# Editing a minibinder against a Thermoprotei RNA-binding protein

The target is an RNA-binding protein from a Thermoprotei archaeon.

Target sequence: MRGIRNRNTSREDKYGSNTLIILIKRTWHEPAQVHIGKKGITEELIAEIKRQLKKRRVIKVRILPSCIKVLNMDRREIAKRVAEKCNARLAGVRGYTFVIYKV

Starting binder: MLEDAALDAIMLAQYIAYKAGNPRALRVAYMAWDLLDMYLDNKGSVEEWYARLRELEEVYGRVEAPPSTMALLRRVIDLLRELIERRERQ

This is the structural model for those sequences.
Amino acid sequence: MRGIRNRNTSREDKYGSNTLIILIKRTWHEPAQVHIGKKGITEELIAEIKRQLKKRRVIKVRILPSCIKVLNMDRREIAKRVAEKCNARLAGVRGYTFVIYKV
Amino acid sequence: MLEDAALDAIMLAQYIAYKAGNPRALRVAYMAWDLLDMYLDNKGSVEEWYARLRELEEVYGRVEAPPSTMALLRRVIDLLRELIERRERQ
């Protein structure tokens, strides 16, 4: 193996946090991968979000108006609750959408 | 209903601006998100809401984009104005 090229150090390790930031930024511009409807924060929803996080690391979630009415919860509280239940971090909230990521 | 229309319009405007690589149009979308968030959080004064709408109008006036994009940005601003006016009347 050639010793003059240090590809892994220069790309993967050095820019790990930059990669996450890029993924979060891109995810904000994509359609939401999961929607929270009138059933609210169910075990089925949490399982689906966890499945998506294994696949994508970062996902955007949309909170439908029917969810807001049923839960009578603030959109930021819904986002925090979902992130906690999914063992994920909350990147932010915009309108009735939020982005979460796997640590 | 009106909040949903605003959210959908902003999401579409952001997507189109991002795909087009249009930074001024994208800035309008981001400013619109900030205002929608402020509205949904019931934060800021009515005066601050209208000040932010005026800032949106100023940046919008400097956007160069196809007519369909310009119309969508206009719709975003008009929907946000309608939300604010509705709450002011409450």
């Amino acid at each position: 193996m050639r010793g003059i090229r240090n590809r892994n150090t220069s790309r993967e390790d050095k820019y790990g946090s930059n990669t996450l930031i890029i993924l979060i930024k891109r995810t904000w511009h994509e359609p939401a991968q999961v929607h929270i409807g009138k059933k609210g924060i169910t075990e089925e929803l949490i399982a689906e979000i966890k499945r998506q996080l294994k696949k994508r690391r970062v996902i955007k979630v949309r909170i439908l108006p029917s969810c807001i009415k049923v839960l009578n919860m603030d959109r930021r509280e819904i986002a925090k609750r979902v992130a906690e239940k999914c063992n994920a971090r909350l990147a932010g909230v915009r309108g009735y959408t939020f982005v979460i990521y796997k640590v | 209903m009106l909040e949903d229309a605003a959210l959908d319009a902003i999401m579409l405007a952001q997507y189109i601006a991002y795909k087009a690589g249009n930074p001024r149009a994208l800035r309008v979308a981001y400013m619109a998100w900030d205002l929608l968030d402020m509205y949904l959080d019931n934060k800021g004064s009515v005066e601050e809401w209208y000040a932010r709408l005026r800032e949106l109008e100023e940046v919008y006036g400097r956007v160069e984009a196809p007519p369909s994009t310009m119309a969508l940005l206009r719709r975003v601003i008009d929907l946000l104005r309608e939300l604010i006016e509705r709450r002011e009347r409450q």

All structures and binding effects here are computed predictions and should not be taken as experimental results.

## 1. Y30F

The starting binder is the first template, the design that a variant is built on and compared with. Its Tyr30, in helix 2, hydrogen-bonds to target His29 and rests against His29 and Arg94.

Y30F is predicted to be neutral, so the template stays. Phe30 still touches His29 but loses the hydrogen bond and the Arg94 contact. Meanwhile, binder Gln14 gains a hydrogen bond to His29 and binder Asp4 a salt bridge with target Arg62, which may compensate.

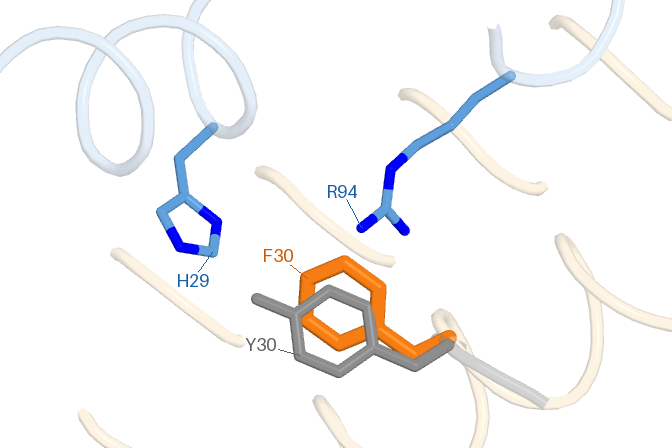
Y30F beside target His29 and Arg94, with the old side chain in gray, the new one in orange and target residues in blue. The close-ups each come from a single predicted structure, whose polar contacts are dashed; only those that persist from model to model count as bonds in the text.

## 2. D37Q

Binder Asp37, in helix 2, forms a salt bridge with target Arg75, touches Arg94 and hydrogen-bonds to the Gly95 backbone.

The edit is predicted to be strongly deleterious and is dropped. The variant has no reliable placement on the target. Glutamine is uncharged and longer, so it probably cannot reproduce the way aspartate engages arginine and backbone together.

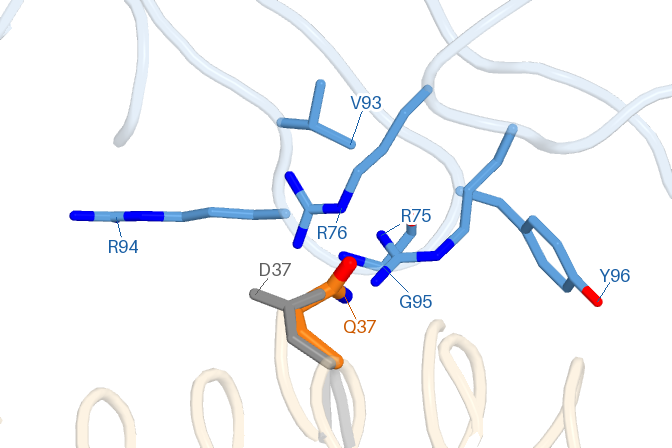
D37Q overlaid on the template's pose, near target Arg75, Arg94 and Gly95.

## 3. D4N

Near the start of helix 1, binder Asp4 lies against target Pro65.

The prediction for D4N is beneficial, and this variant becomes the template. Asn4 keeps the proline contact and adds a hydrogen bond to target Arg62. A neutral amide may sit more comfortably than a charge beside the nonpolar ring, while still offering the arginine an oxygen.

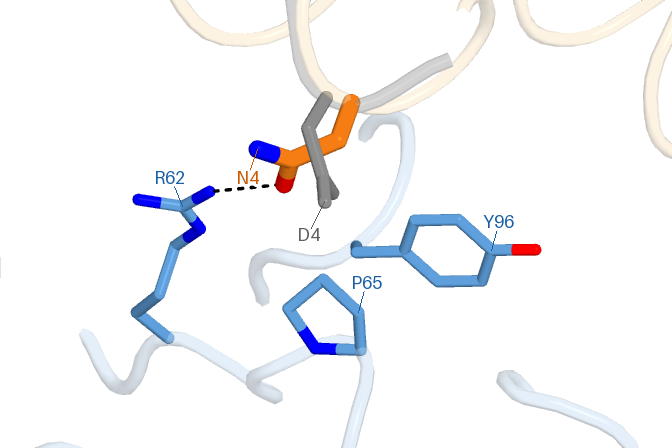
D4N with target Arg62, Pro65 and Tyr96.

## 4. D8E + L40D

Binder Asp8, in helix 1, is salt-bridged to target Arg62. Binder Leu40, in helix 2, sits against target Arg75, Gly95 and Tyr96.

Together the edits are predicted to be strongly deleterious, and neither is kept. No dependable binding mode emerges. L40D is the likelier cause, since it puts a charge where a nonpolar side chain covers the target's loop, but this pair cannot separate the two effects.

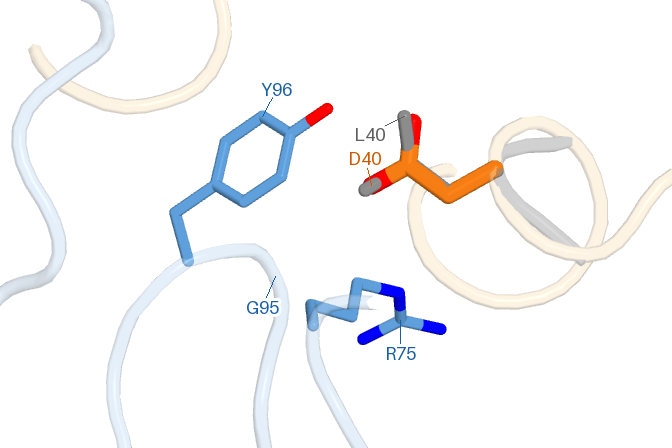
L40D overlaid on the template's pose, with target Arg75, Gly95 and Tyr96.

## 5. D34Q

Binder Asp34 is in helix 2 and has no consistent contact with the target.

A strongly deleterious effect is predicted, leaving the template unchanged. The variant's position on the target is uncertain, and the contacts do not explain why. Losing a negative charge near an arginine-rich surface is one possibility.

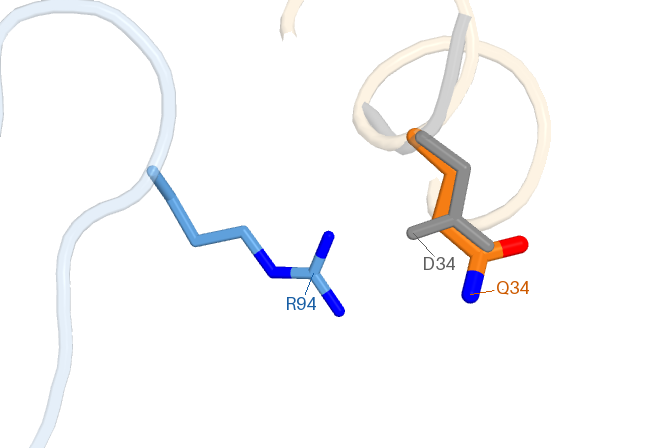
D34Q overlaid on the template's pose, with target Arg94.

## 6. L7I + Q14R

Both positions are in binder helix 1. Leu7 touches target Arg62, Gly95 and Tyr96, while Gln14 hydrogen-bonds to the backbone of target Trp28 and leans on His29.

This pair is predicted to be strongly deleterious and is discarded. The variant finds no convincing fit. Arg14 could be repelled by target Arg94, and isoleucine's branch near the backbone could crowd the loop. Either or both may be responsible.

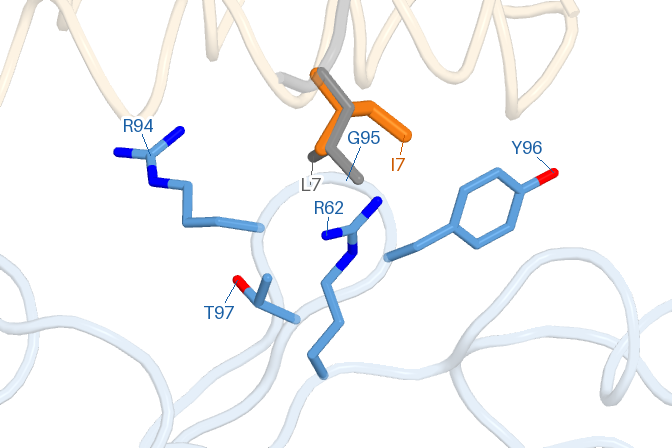
L7I overlaid on the template's pose, with target Arg62 and the stretch from Arg94 to Thr97.

## 7. D8W

This edit replaces binder Asp8, the salt-bridge partner of target Arg62, with a large aromatic residue.

It is predicted to be deleterious, so Asp8 stays. Trp8 lies against Arg62, and binder Met11 and Tyr15 pick up contacts with target Arg62 and Pro31, respectively. The added packing apparently does not repay the lost charge pair.

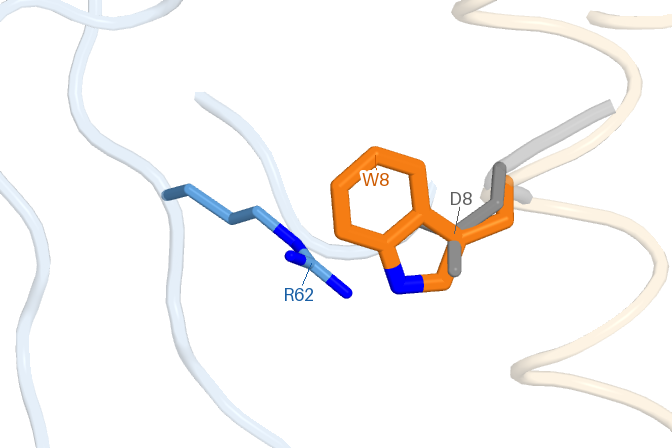
D8W beside target Arg62.

## 8. E3D + D8E

Binder Glu3, at the start of helix 1, makes no lasting target contact, and Asp8 pairs with target Arg62. One acid is shortened and the other lengthened.

The combination is predicted to be beneficial and becomes the template. Asp3 hydrogen-bonds to target Tyr96, Glu8 preserves the salt bridge, and binder Met11 gains contact with Arg62. The new hydrogen bond is a plausible contributor, though neither edit is isolated. That Glu8 is tolerated here also points toward L40D as the problem in variant 4.

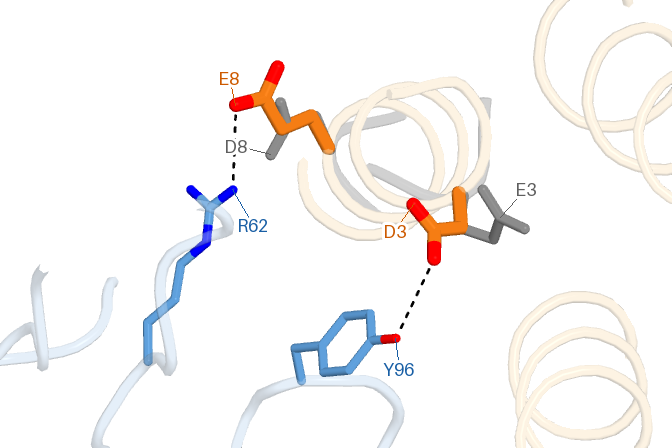
E3D and D8E with target Arg62 and Tyr96.

## 9. L26E

Binder Leu26, in helix 2, only grazes target His29.

L26E is predicted to be strongly deleterious and is not kept. The complex has no trustworthy arrangement. Such a light contact hardly explains the result, but the leucine may support the binder's own helix packing, where a charge would be costly.

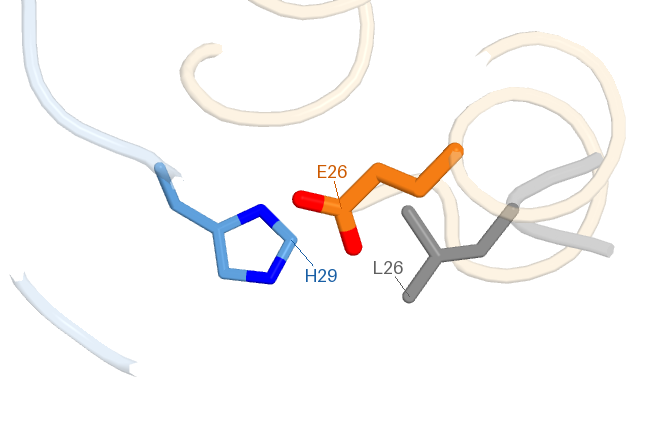
L26E beside target His29.

## 10. Y15A

In helix 1, binder Tyr15 makes only marginal contact with target His29.

Trimming it to alanine is predicted to be deleterious, and the template keeps its tyrosine. Ala15 has the same marginal contact, and binder Glu8 gains packing against target Arg62, so the contacts give no clear reason. The ring might help shield the edge of the interface.

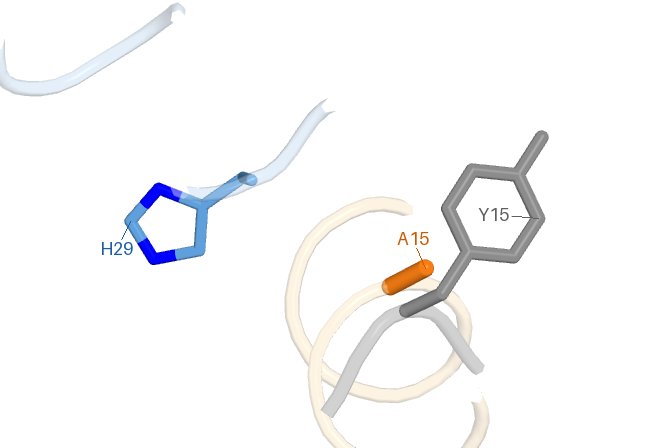
Y15A beside target His29.

## 11. M11H + Y30T

Binder Met11, in helix 1, rests on target Arg62. Across in helix 2, binder Tyr30 hydrogen-bonds to target His29.

The predicted effect is strongly deleterious, and both edits are dropped. The variant cannot be placed with confidence. Histidine is more polar and less adaptable than methionine, and threonine lacks tyrosine's reach. Variant 1 suggests that the hydrogen bond alone is dispensable, but blame cannot be assigned to either edit.

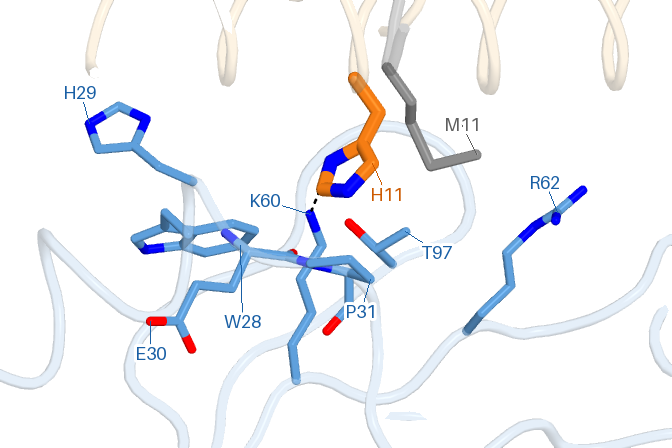
M11H among target residues including His29, Pro31, Arg62 and Thr97.

## 12. L7N

In the current template, binder Leu7 lies against Gly95 and Tyr96 in the target's loop.

L7N is predicted to be strongly beneficial, making this the new template. Asn7 still touches Tyr96 and now hydrogen-bonds to its backbone, and binder Asp3 also settles against Tyr96. Elsewhere, binder Gln14 loses a hydrogen bond to target Arg94, and binder Asp41 is no longer close to the like charge of target Asp74.

The likely lesson is that loops expose backbone groups that need partners. Leucine can only cover such a group, whereas a short amide can bond to it.

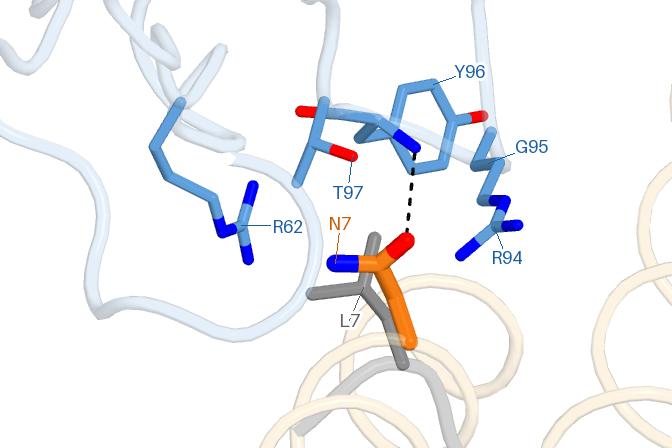
L7N with target Arg62, Gly95, Tyr96 and neighboring residues.

## 13. Y18Q

Toward the end of helix 1, binder Tyr18 rests against target His29.

The change to glutamine is predicted to be strongly deleterious, so it is rejected. No well-defined binding mode remains. A broad aromatic face probably supports the histidine ring in a way that a flexible amide cannot.

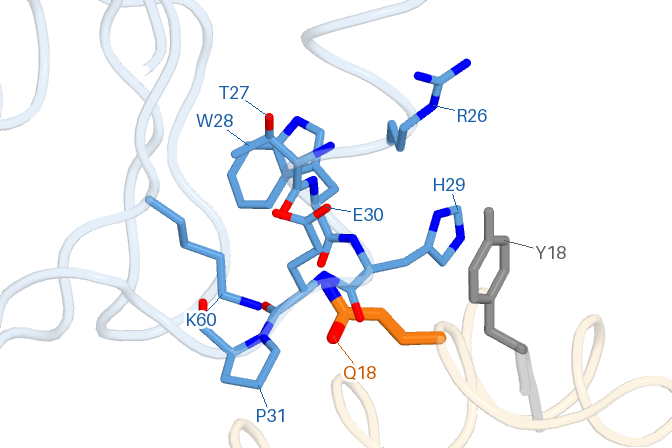
Y18Q overlaid on the template's pose, with target Arg26 through Pro31 and Lys60.

## 14. M1D + Q14D

Binder Met1, at the chain's N-terminal tip, touches target Pro65. Binder Gln14 contacts target His29 and hydrogen-bonds to the Trp28 backbone.

This variant is predicted to be beneficial and takes over as the template. Asp1 has no regular target contact. Asp14 gives up the Trp28 bond but stays against His29, hydrogen-bonds to it and forms a salt bridge with target Arg94.

An acid seems well suited to this spot, which would also fit the result with Arg14 in variant 6. Still, Asp1 could contribute through overall charge or by stabilizing the start of the helix.

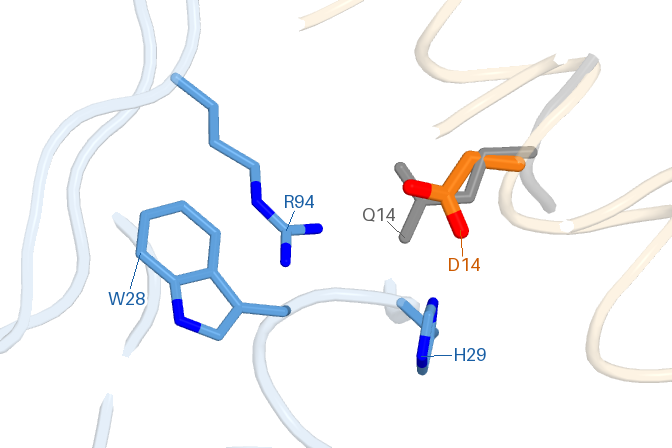
Q14D with target Trp28, His29 and Arg94.

## 15. E8A

Binder Glu8 holds the salt bridge to target Arg62.

Replacing it with alanine is predicted to be strongly deleterious, and Glu8 is retained. The variant lacks a credible docked position. Alanine offers neither the charge of an acid nor the packing surface of tryptophan, which may be why the loss is larger than in variant 7, although the templates differ.

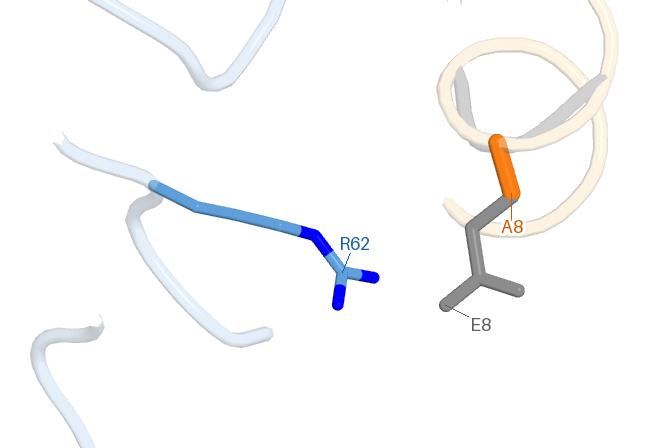
E8A overlaid on the template's pose, beside target Arg62.

## 16. D3F + D37E

Binder Asp3 touches and hydrogen-bonds to target Tyr96. Binder Asp37 engages target Arg75, Arg94 and the Gly95 backbone.

The pair is predicted to be strongly deleterious and is not carried forward. Its placement on the target is unresolved. Phe3 cannot make the side-chain hydrogen bond, and Glu37 keeps the charge but moves it farther out. Taken with D37Q, this suggests that length matters at position 37, though D3F could also account for the loss.

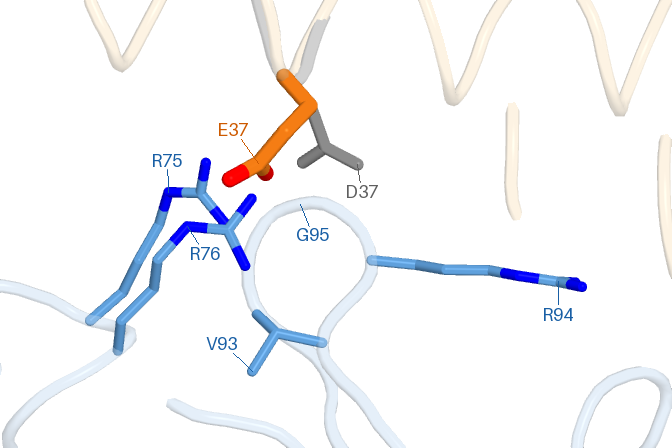
D37E overlaid on the template's pose, near target Arg75, Arg94 and Gly95.

## 17. L36V

Binder Leu36, in helix 2, just brushes target Gly95.

For L36V the prediction is strongly deleterious, and the template stands. Val36 has no stable target contact, and the binder shifts. Its Leu2 and Asn7 now touch target Pro65, and its Ile10 touches Gly95. Binder Asp3 loses its hold on target Tyr96, and Asn4 its hydrogen bond to Arg62.

Valine is shorter and less favorable in helices, so it may disturb the packing that positions helix 1.

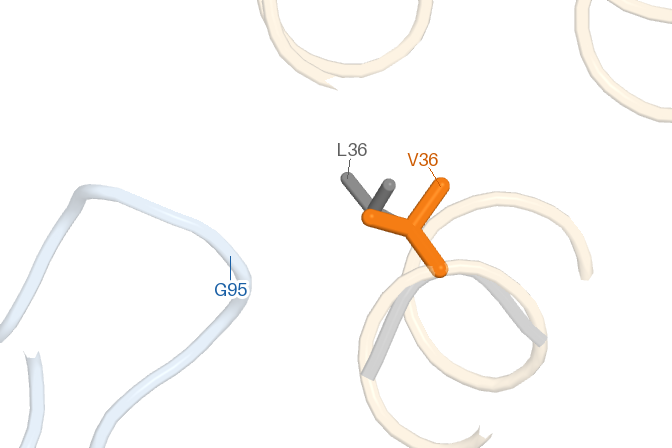
L36V beside target Gly95.

## 18. D3E + E8D

Binder Asp3 touches and hydrogen-bonds to target Tyr96, and Glu8 pairs with target Arg62. These edits restore the starting residues at both positions.

The result is predicted to be neutral, so Asp3 and Glu8 remain. Glu3 touches Tyr96 without the hydrogen bond, Asp8 keeps the salt bridge, and binder Met11 loses contact with Arg62. The advantage in variant 8 seems to depend on context, perhaps because Asn7 now also secures Tyr96.

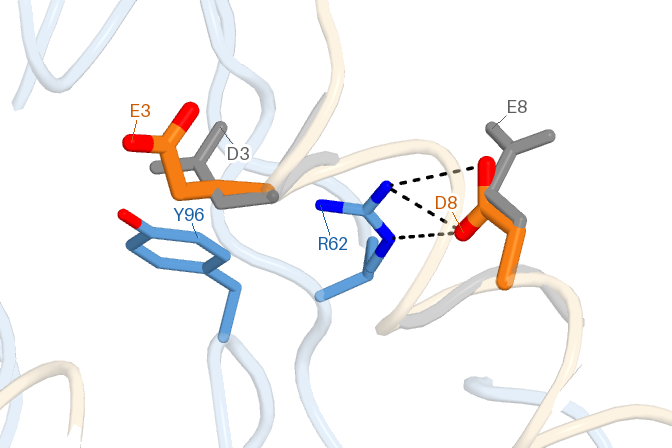
D3E and E8D with target Arg62 and Tyr96.

## 19. N4S + Y30D

Binder Asn4 hydrogen-bonds to target Arg62 and touches Pro65. Binder Tyr30 hydrogen-bonds to target His29 and lies against His29 and Arg94.

These edits are predicted to be neutral together and are not adopted. Ser4 keeps only the Pro65 contact. Asp30 trades the tyrosine's contacts for a salt bridge with Arg94, and binder Asp1 gains one with target Lys69. The new charge pairs may offset the lost hydrogen bonds and packing.

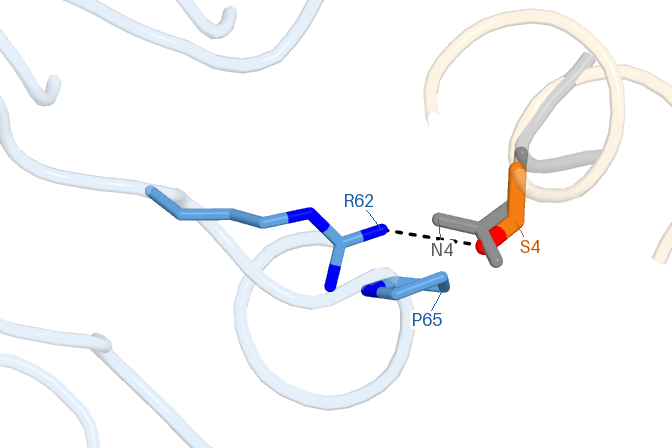
N4S with target Arg62 and Pro65.

## What this target wants from a binder

The best design is variant 14, which carries M1D + E3D + D4N + L7N + D8E + Q14D. It is predicted to be a large improvement over the start, with a confidently modelled interface.

Final binder: DLDNAANEAIMLADYIAYKAGNPRALRVAYMAWDLLDMYLDNKGSVEEWYARLRELEEVYGRVEAPPSTMALLRRVIDLLRELIERRERQ

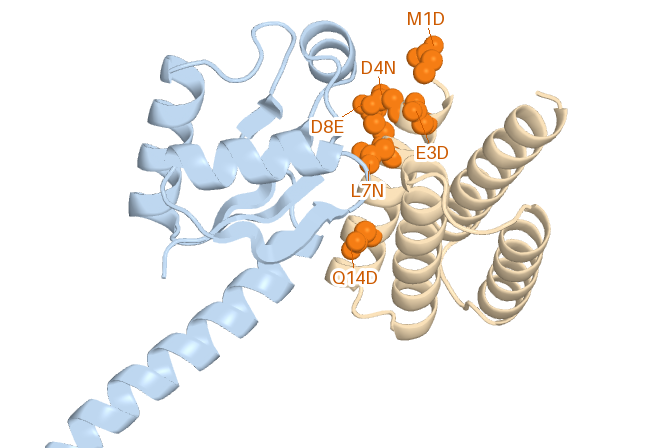
The whole final complex, with the target in pale blue, the binder in pale orange and side chains that differ from the start as orange spheres.

The predictions favor acids facing the target's arginines. Binder position 8 takes Asp or Glu against Arg62, Asp14 reaches Arg94 and His29, and Asp37 ties Arg75 to the Gly95 backbone. Binder Asp41 pairs with Arg75 and Arg76, though it sits near target Asp74 in the final model and was never edited.

Short polar side chains suit the start of helix 1. Binder Asn7, which bonds to the target's Tyr96 backbone, gives the largest predicted gain. Asn4 bonds to target Arg62, while the choice of acid at position 3 appears less critical.

Around these polar contacts, the predictions favor keeping the larger packing residues. Binder Tyr18 meets target His29, Tyr15 meets Pro31, and Leu40 covers the Gly95–Tyr96 loop. Binder Met11 lies against Arg62 and Thr97, and the untested Trp33 against Arg94 and Gly95. Position 30 is more flexible, accepting Phe or, alongside N4S, Asp.

The changes to avoid are removing the acid at binder position 8, replacing Asp37 and stripping the rings from positions 15 and 18. Arg14 and Asp40 are also suspect, though each appears only in a pair. Finally, little contact does not make a position free to edit: L26E, D34Q and L36V all carry large predicted penalties.